Side-chain changes in a minibinder against a DjlA N-terminal domain protein

A tyrosine at the start of a helix marked one edge of the site on the target, a co-chaperone DjlA N-terminal domain-containing protein from Donghicola. Beyond it lay a nonpolar patch bordered by charged side chains. All structures and binding effects described here were computed, and none was measured.

Target sequence: MFASLKTLFAAPADAAPTYDSRTAVAALLVRAAKSEGTYSYDEIRAIDRSLARHFGLNVIEAMKLRAEGEKLERAEIDPQSMITAIRDALDPEERFGVLSGLWEVVLTSDTRTRGLDELLNSARRGFGIRRAESQIAREHALASM

Starting binder, 92 residues: DLDDEDEEEFLARIEREFENFRAEFKKALKKAKNGDDKKDTKKTFADLFERFAELLYDLYYELAQKGPDLKDAFGDLLTDMIDALEELLDDD

Folding the sequences together gives this model.
Amino acid sequence: MFASLKTLFAAPADAAPTYDSRTAVAALLVRAAKSEGTYSYDEIRAIDRSLARHFGLNVIEAMKLRAEGEKLERAEIDPQSMITAIRDALDPEERFGVLSGLWEVVLTSDTRTRGLDELLNSARRGFGIRRAESQIAREHALASM
Amino acid sequence: DLDDEDEEEFLARIEREFENFRAEFKKALKKAKNGDDKKDTKKTFADLFERFAELLYDLYYELAQKGPDLKDAFGDLLTDMIDALEELLDDD
Repeated sequence: MFASLKTLFAAPADAAPTYDSRTAVAALLVRAAKSEGTYSYDEIRAIDRSLARHFGLNVIEAMKLRAEGEKLERAEIDPQSMITAIRDALDPEERFGVLSGLWEVVLTSDTRTRGLDELLNSARRGFGIRRAESQIAREHALASM
Repeated sequence: DLDDEDEEEFLARIEREFENFRAEFKKALKKAKNGDDKKDTKKTFADLFERFAELLYDLYYELAQKGPDLKDAFGDLLTDMIDALEELLDDD
């Protein structure tokens, strides 16, 4: 009884989590939404729509992926690790989609913080996307809304 | 916000709503197998997921107010729901 409960609550504490690229995308979107302050209901829905669209998921699968991303975001202080994992795993078209998802979170917010602007620029640069292309990703995000 | 009795009622509501959703999902799968119109089938699934998603967002908000441990439980609940739906697909 006691041992089985300990096993249930003794989650594997080994190793820093291995980054799955889908989880890294979700974590980056969560980081962006939290940079707006309260991590609003509208931002949470925007994340799920973006994940569903980008990965071909139903809404329940998207919510689960976001929940996994929330765990990673809480554990990872530096967004560069997430950006690098995404860059290394995704092709340029897929990276453009992730940047468009970031813009969707930005555009859902009423207020745009310096921290969010810095995150967006770090992601753009890390994905190898020029400023002109980033504006196209923004327009794509607007069309998706 | 929820006390123990309110939490029991809320969880029972979620379980009941998932059972209803699962039953409707199974019914839609039967229609799809019988060669019903592809566009009508797609709309039926989209409507089902959308209605159920609203309930899941409400649940997430309630759990998120209480802390990260309960947010992790939400993820486990979603895994169980996905597994249940995949079982219906495998039976097809």

The starting binder used its second and third helices. Its Phe49, Phe52, Ala53, Leu56, Leu78 and Ile82 covered the patch formed by target Val59, Ile60 and Met63. Binder Tyr57, Tyr60 and Tyr61 lay around target Tyr41 and Ile44, and binder Asp72 paired with target Arg74. Each variant was made from the best design so far, called the parent.

The first variant combined Leu2→His, Ala64→Glu, Ala73→Pro and Leu89→Gln, and was predicted to bind more tightly. On the binder's second helix, Ala64 had made no lasting contact, whereas Glu64 lay against target Tyr41 and hydrogen-bonded to its backbone. The other changed positions had no steady contact before or after. The pose also shifted: binder Tyr60 gained target Tyr41 and Arg66, and binder Lys71 bonded to the backbone of target Tyr39, while the losses included the salt bridge from binder Glu54 to target Arg45. Glu64 was a plausible contributor, but no variant isolated it. All four changes were carried forward.

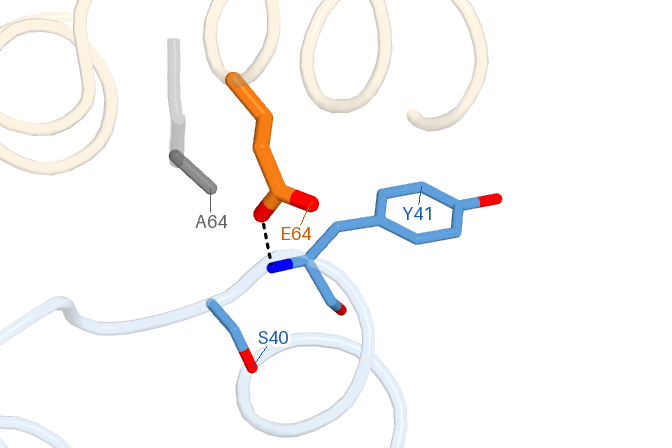
Ala64→Glu beside target Ser40 and Tyr41, with the old binder laid onto the new pose, the old side chain gray, the new one orange and target residues blue. Here and below, any dashes link polar atoms that lie close in one sampled model; the text counts only contacts that most of the models share.

Gly75→Ile, on the third helix, was predicted to diminish binding greatly. Binder Gly75 had only grazed target Ala67 and Glu70, and the variant could not be placed reliably. Glycine has no side chain, so a branched replacement probably needed more room than the facing helices allowed. The parent was kept.

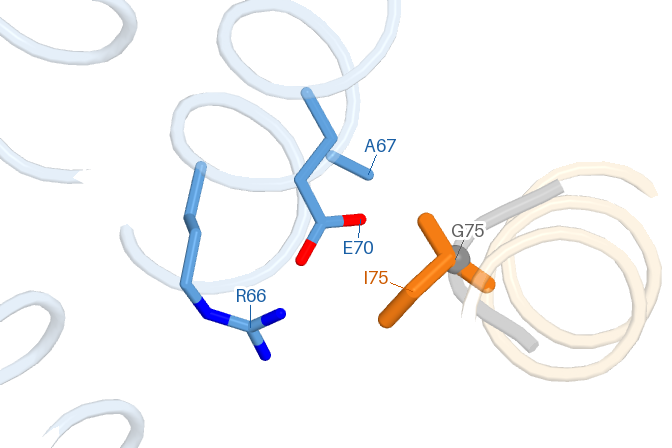
Gly75→Ile, laid onto the parent's pose, near target Arg66, Ala67 and Glu70.

A variant with Tyr57→Phe, Tyr60→Glu, Tyr61→His and Gly75→Trp was a far poorer predicted binder. In the parent, Tyr57 had hydrogen-bonded to target Asp48, Tyr60 had bonded to target Arg66, and Tyr61 had rested on target Tyr41. The changes removed the hydroxyl at 57 and the ring at 60, shrank the ring at 61 and added bulk at 75. No dependable pose emerged, and any of these could have been responsible.

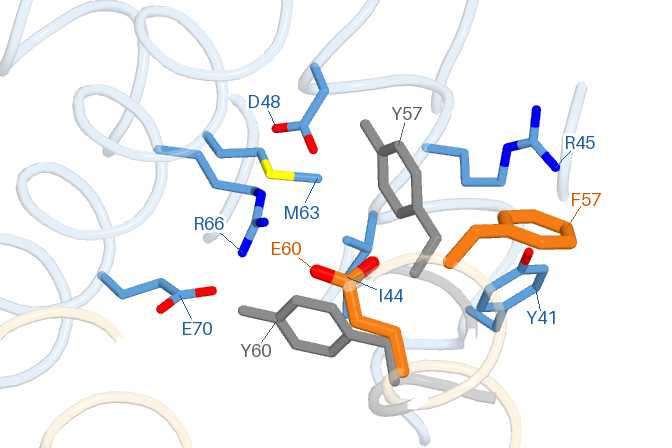
Tyr57→Phe and Tyr60→Glu on the parent's pose, with target residues including Tyr41, Asp48 and Arg66.

Phe49→Leu, on the second helix, was predicted to boost binding. Both side chains lay against target Ile60, so an aromatic ring was apparently unnecessary beside this aliphatic residue. Farther away, binder Asp72 gained contact with target Tyr39. Leucine may have let the helices settle more comfortably, although the contacts did not establish why it helped. This variant became the parent.

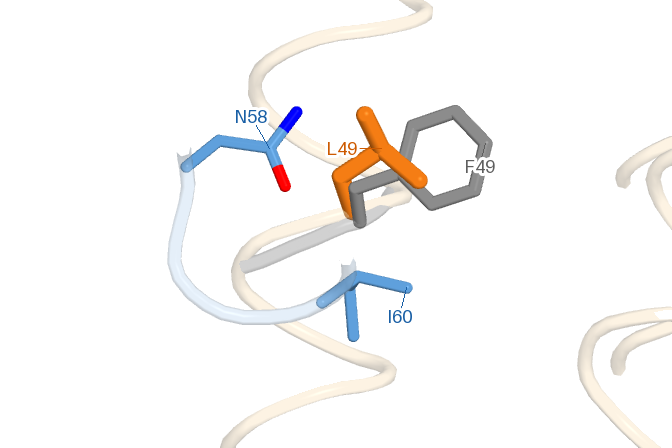
Phe49→Leu beside target Asn58 and Ile60.

With Phe52→Leu, Ala53→Lys, Lys71→Trp and Asp72→Glu, the design was much less likely to bind, by the model. Its placement was uncertain. Binder Phe52 and Ala53 had covered target Ile60 and Val59, a poor setting for a new charge. Binder Lys71 had reached across target Ser40 and Ile44 to the Tyr39 backbone, which a rigid tryptophan might not manage. Binder Asp72 had formed salt bridges with target Lys34 and Arg74. The effects could not be separated, and none of the changes was kept.

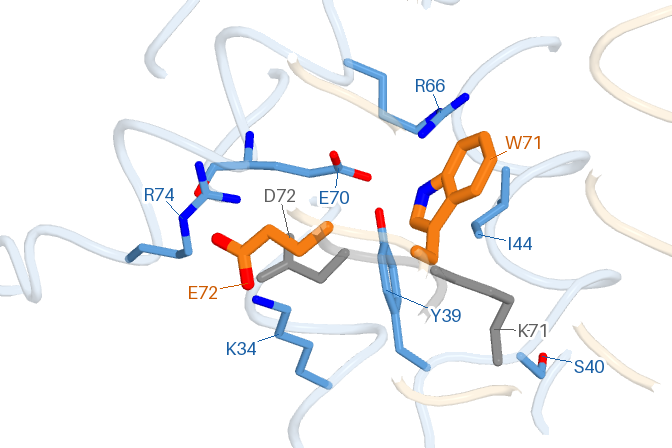
Lys71→Trp and Asp72→Glu on the parent's pose, with target residues including Lys34, Tyr39, Ile44 and Arg74.

Gly75→Asn gave a variant predicted to bind much more weakly. Where glycine had hardly met the target, asparagine hydrogen-bonded to target Glu70, and binder Glu64 also picked up target Ser40. However, binder Tyr60 lost target Tyr41, and binder Lys71 came away from target Ser40 and Ile44. As with isoleucine, the likely cause was crowding, for which a new hydrogen bond did not compensate.

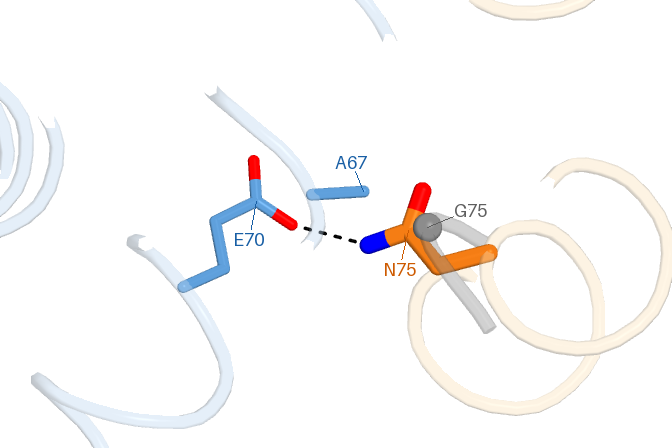
Gly75→Asn beside target Ala67 and Glu70.

Asp72→Tyr, on the third helix, made a far poorer predicted binder. The aspartate had touched target Tyr39 and paired with target Lys34 and Arg74, despite the nearby negative charge of target Glu70. The tyrosine variant had no well-defined position on the target. Lost charge pairing, added bulk or both could explain this, and Asp72 was retained.

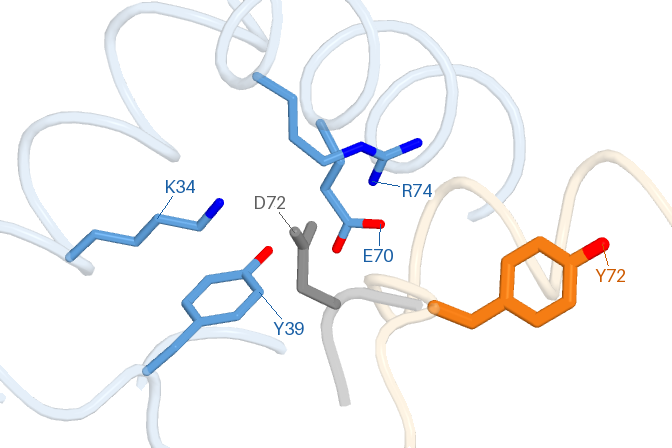
Asp72→Tyr on the parent's pose, among target Lys34, Tyr39, Glu70 and Arg74.

Together, Tyr60→Met, Gly75→Asn, Asp80→Ser and Asp90→Ala were predicted to diminish binding sharply. Binder Tyr60 had spanned target Tyr41, Ile44 and Arg66, but methionine met target Met63 instead and lacked the hydrogen bond to Arg66. Binder Asn75 again bonded to target Glu70, while positions 80 and 90 stayed out of steady contact. Binder Asp72 lost target Tyr39 and its salt bridge to target Lys34. Because Gly75→Asn had been very costly alone, the share due to methionine remained unknown.

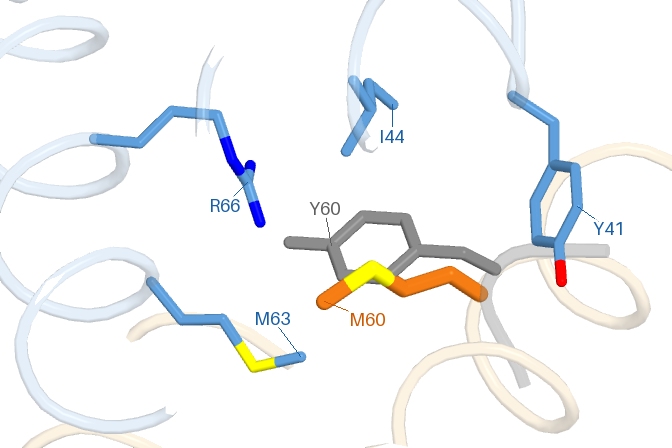
Tyr60→Met among target Tyr41, Ile44, Met63 and Arg66.

The combination of Ala53→Trp, Tyr61→Leu, Asp72→Glu and Asp76→Ser was much less likely to bind, by the model. It yielded no trustworthy complex. Tryptophan may have been too large where binder Ala53 had met target Val59, and leucine removed the ring facing target Tyr41. Binder Asp72 and Asp76 had both paired with target Arg74, so lengthening one and neutralizing the other may also have contributed.

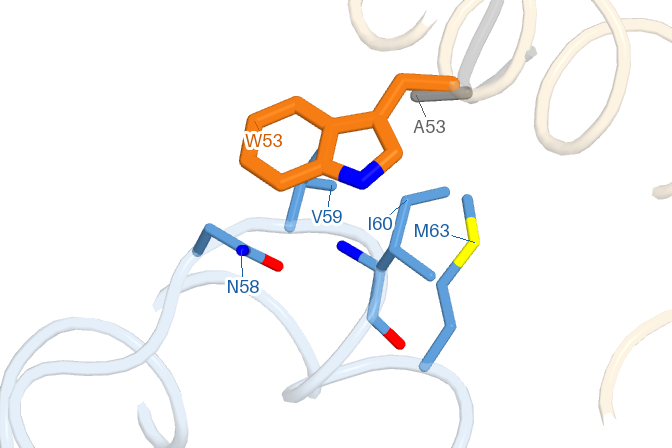
Ala53→Trp on the parent's pose, near target Asn58, Val59, Ile60 and Met63.

The Phe74→Ala variant was predicted to bind far more weakly. Neither residue at this third-helix position made lasting contact with the target, yet binder Lys71 lost target Ser40 and binder Asp72 lost target Tyr39. The effect seemed indirect: the ring may have supported the binder's own fold and held those neighbors in place.

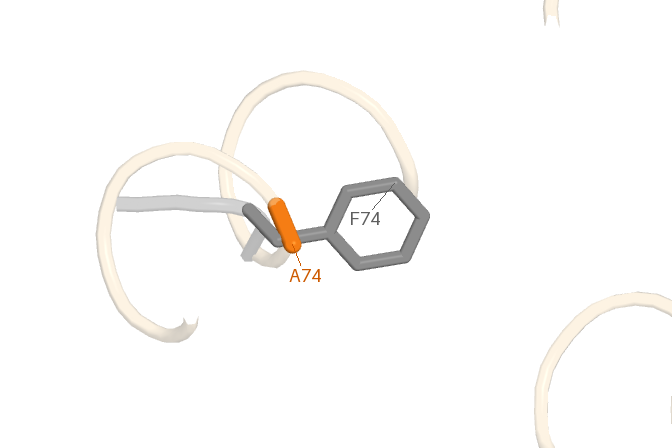
Phe74→Ala, with no target residue close enough to be drawn.

Introducing Leu49→Asp, Glu64→Arg, Lys71→Arg and Asp83→Ser produced a much poorer predicted binder. Its pose was unresolved. Aspartate put a charge where binder Leu49 had met the nonpolar target Ile60. Arginine at 64 could not accept a hydrogen bond, as glutamate presumably had from the target Tyr41 backbone. Arginine at 71 enlarged the group facing target Tyr39, and serine removed the charge that had paired binder Asp83 with target Lys64. No single cause could be assigned.

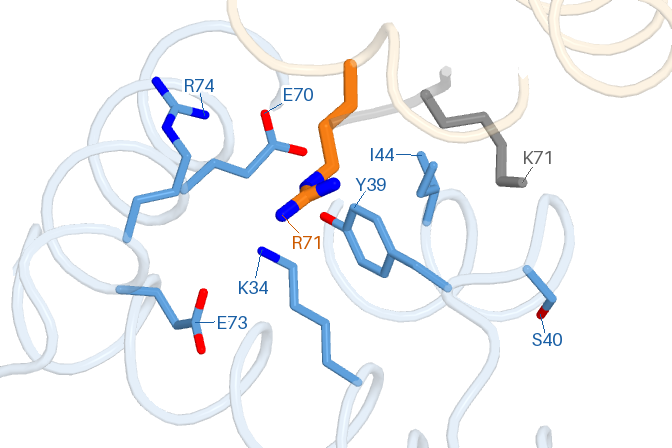
Lys71→Arg on the parent's pose, with target residues including Tyr39, Ser40 and Ile44.

Phe52→Met, Gly75→Asn, Thr79→Phe and Glu86→Asp were jointly predicted to diminish binding greatly. The model found no convincing arrangement. Binder Gly75 and Thr79 had both just brushed target Ala67, so larger residues there may have held the helices apart. The variant also replaced the ring against target Ile60 and shortened the acid paired with target Lys64, although Asn75 alone could have accounted for the result.

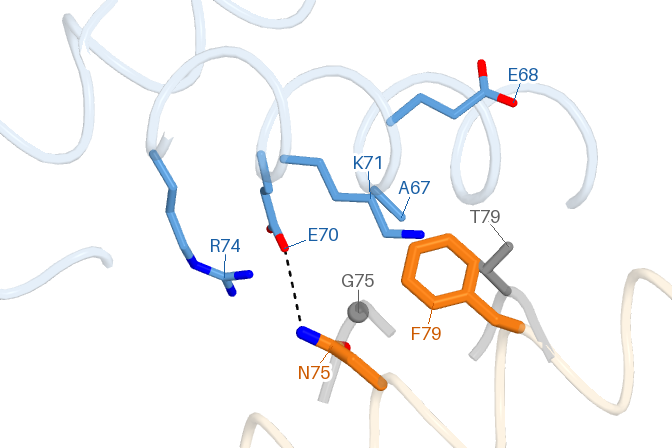
Thr79→Phe and Gly75→Asn opposite target Ala67, Glu68, Glu70, Lys71 and Arg74.

Leu70→Val left the design far less likely to bind, by the model. Binder Leu70, on the third helix, had no persistent target contact, so the contacts did not explain why the variant could not be positioned. Valine is shorter and less favorable in helices, and may have disturbed the fold next to binder Lys71 and Asp72.

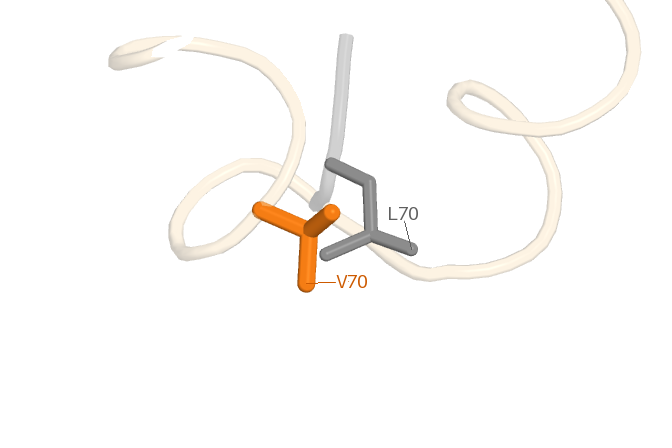
Leu70→Val on the parent's pose, with no target residue near enough to show.

A variant carrying Leu56→Thr, Tyr57→Ile, Asp72→Glu and Glu86→Leu was predicted to bind much more weakly. No reliable pose was obtained. Binder Leu56 and Tyr57 had both covered target Met63, and the tyrosine had also reached target Arg45, Asp48 and Val59. The replacements offered less nonpolar surface, and isoleucine could not bond to target Asp48. Leucine at 86 could not pair with target Lys64. Asp72→Glu again came with other changes, leaving its own effect open.

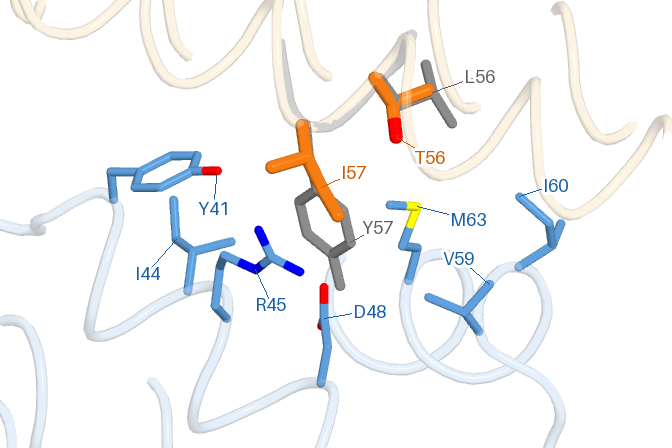
Tyr57→Ile and Leu56→Thr on the parent's pose, with target residues including Arg45, Asp48, Val59 and Met63.

Tyr61→Asp, Lys71→Arg, Asp76→Arg and Glu86→Arg together gave a far poorer predicted binder. Its orientation remained uncertain. Binder Asp76 and Glu86 had paired with target Arg74 and Lys64, respectively, so reversing their charges plausibly turned attraction into repulsion. Losing the ring against target Tyr41 and altering the partner of the target Tyr39 backbone may have added to this.

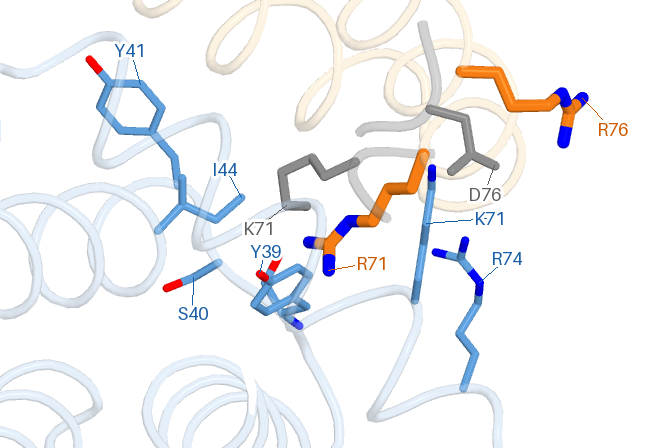
Lys71→Arg and Asp76→Arg on the parent's pose, with target residues including Tyr39, Ser40, Ile44 and Arg74.

The set Glu64→Asp, Lys71→Ala, Asp76→Phe and Asp83→Arg was predicted to diminish binding severely. The complex could not be modelled with confidence. Binder Glu64 and Lys71 had reached the target backbone at Tyr41 and Tyr39, but aspartate is shorter and alanine has no side-chain donor. The other changes removed acids paired with target Arg74 and Lys64. Several losses probably combined, and the parent was kept.

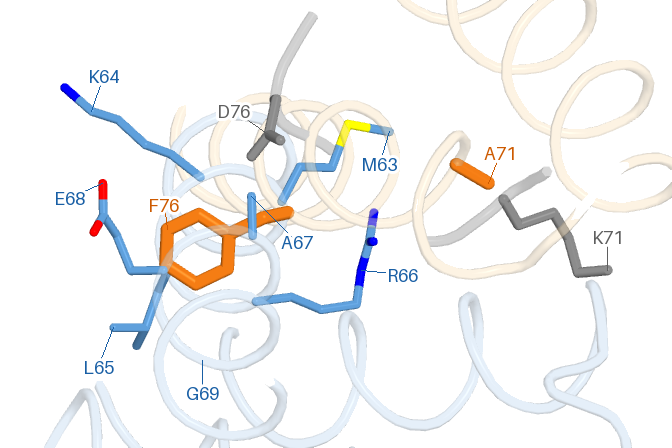
Lys71→Ala and Asp76→Phe on the parent's pose, with target Met63 through Gly69.

With Lys42→Asn, on the second helix, the variant was predicted to bind more weakly. Neither side chain steadily touched the target, and the contacts offered no explanation. Asparagine's lower tendency to form helices was one possibility. The change was not kept.

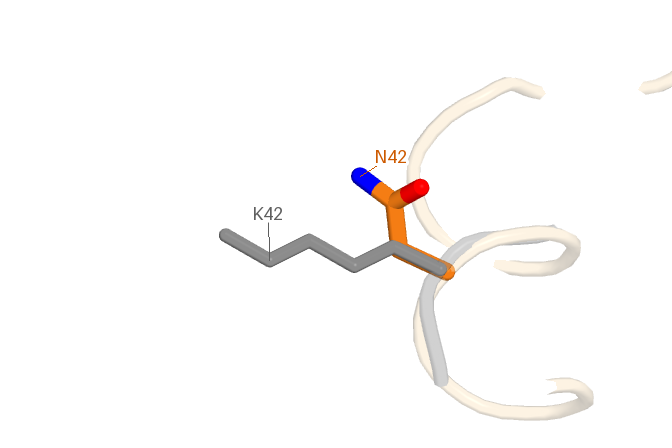
Lys42→Asn, with the old binder laid onto the new pose and no target residue close enough to draw.

The best design overall carried Leu2→His, Phe49→Leu, Ala64→Glu, Ala73→Pro and Leu89→Gln. It was a far better predicted binder than the starting design, and its interface was modelled with confidence.

Final sequence: DHDDEDEEEFLARIEREFENFRAEFKKALKKAKNGDDKKDTKKTFADLLERFAELLYDLYYELEQKGPDLKDPFGDLLTDMIDALEELQDDD

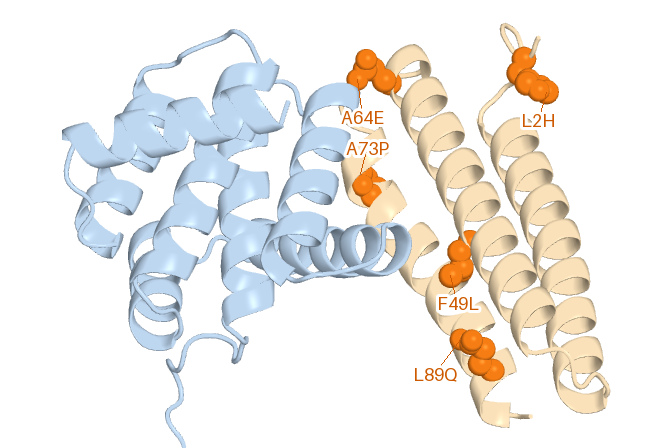
The whole final complex, with the target pale blue, the binder pale orange and side chains that differ from the start as orange spheres.

The predictions favored a binder that covered target Val59, Ile60 and Met63 with nonpolar side chains, here Leu49, Phe52, Ala53, Leu56, Leu78 and Ile82, with leucine preferred to phenylalanine at 49. Binder tyrosines at 57, 60 and 61 supplied rings around target Tyr41, Ile44 and Arg45, along with hydrogen bonds to target Asp48 and Arg66. The long polar side chains of binder Glu64 and Lys71 reached the target backbone at Tyr41 and Tyr39. Binder acids at 72, 76, 83 and 86 matched the basic border of target Lys34, Arg74 and Lys64. Most of these positions were changed only in groups or not at all, so their individual importance remained an inference.

The predictions most clearly disfavored replacing binder Gly75 with a larger residue, exchanging Asp72 for tyrosine, and trimming Leu70 or Phe74, which may have supported the interface from within the binder. Less directly, they argued against placing charges on the nonpolar patch, giving up the tyrosines, or setting positive side chains opposite the target's basic border.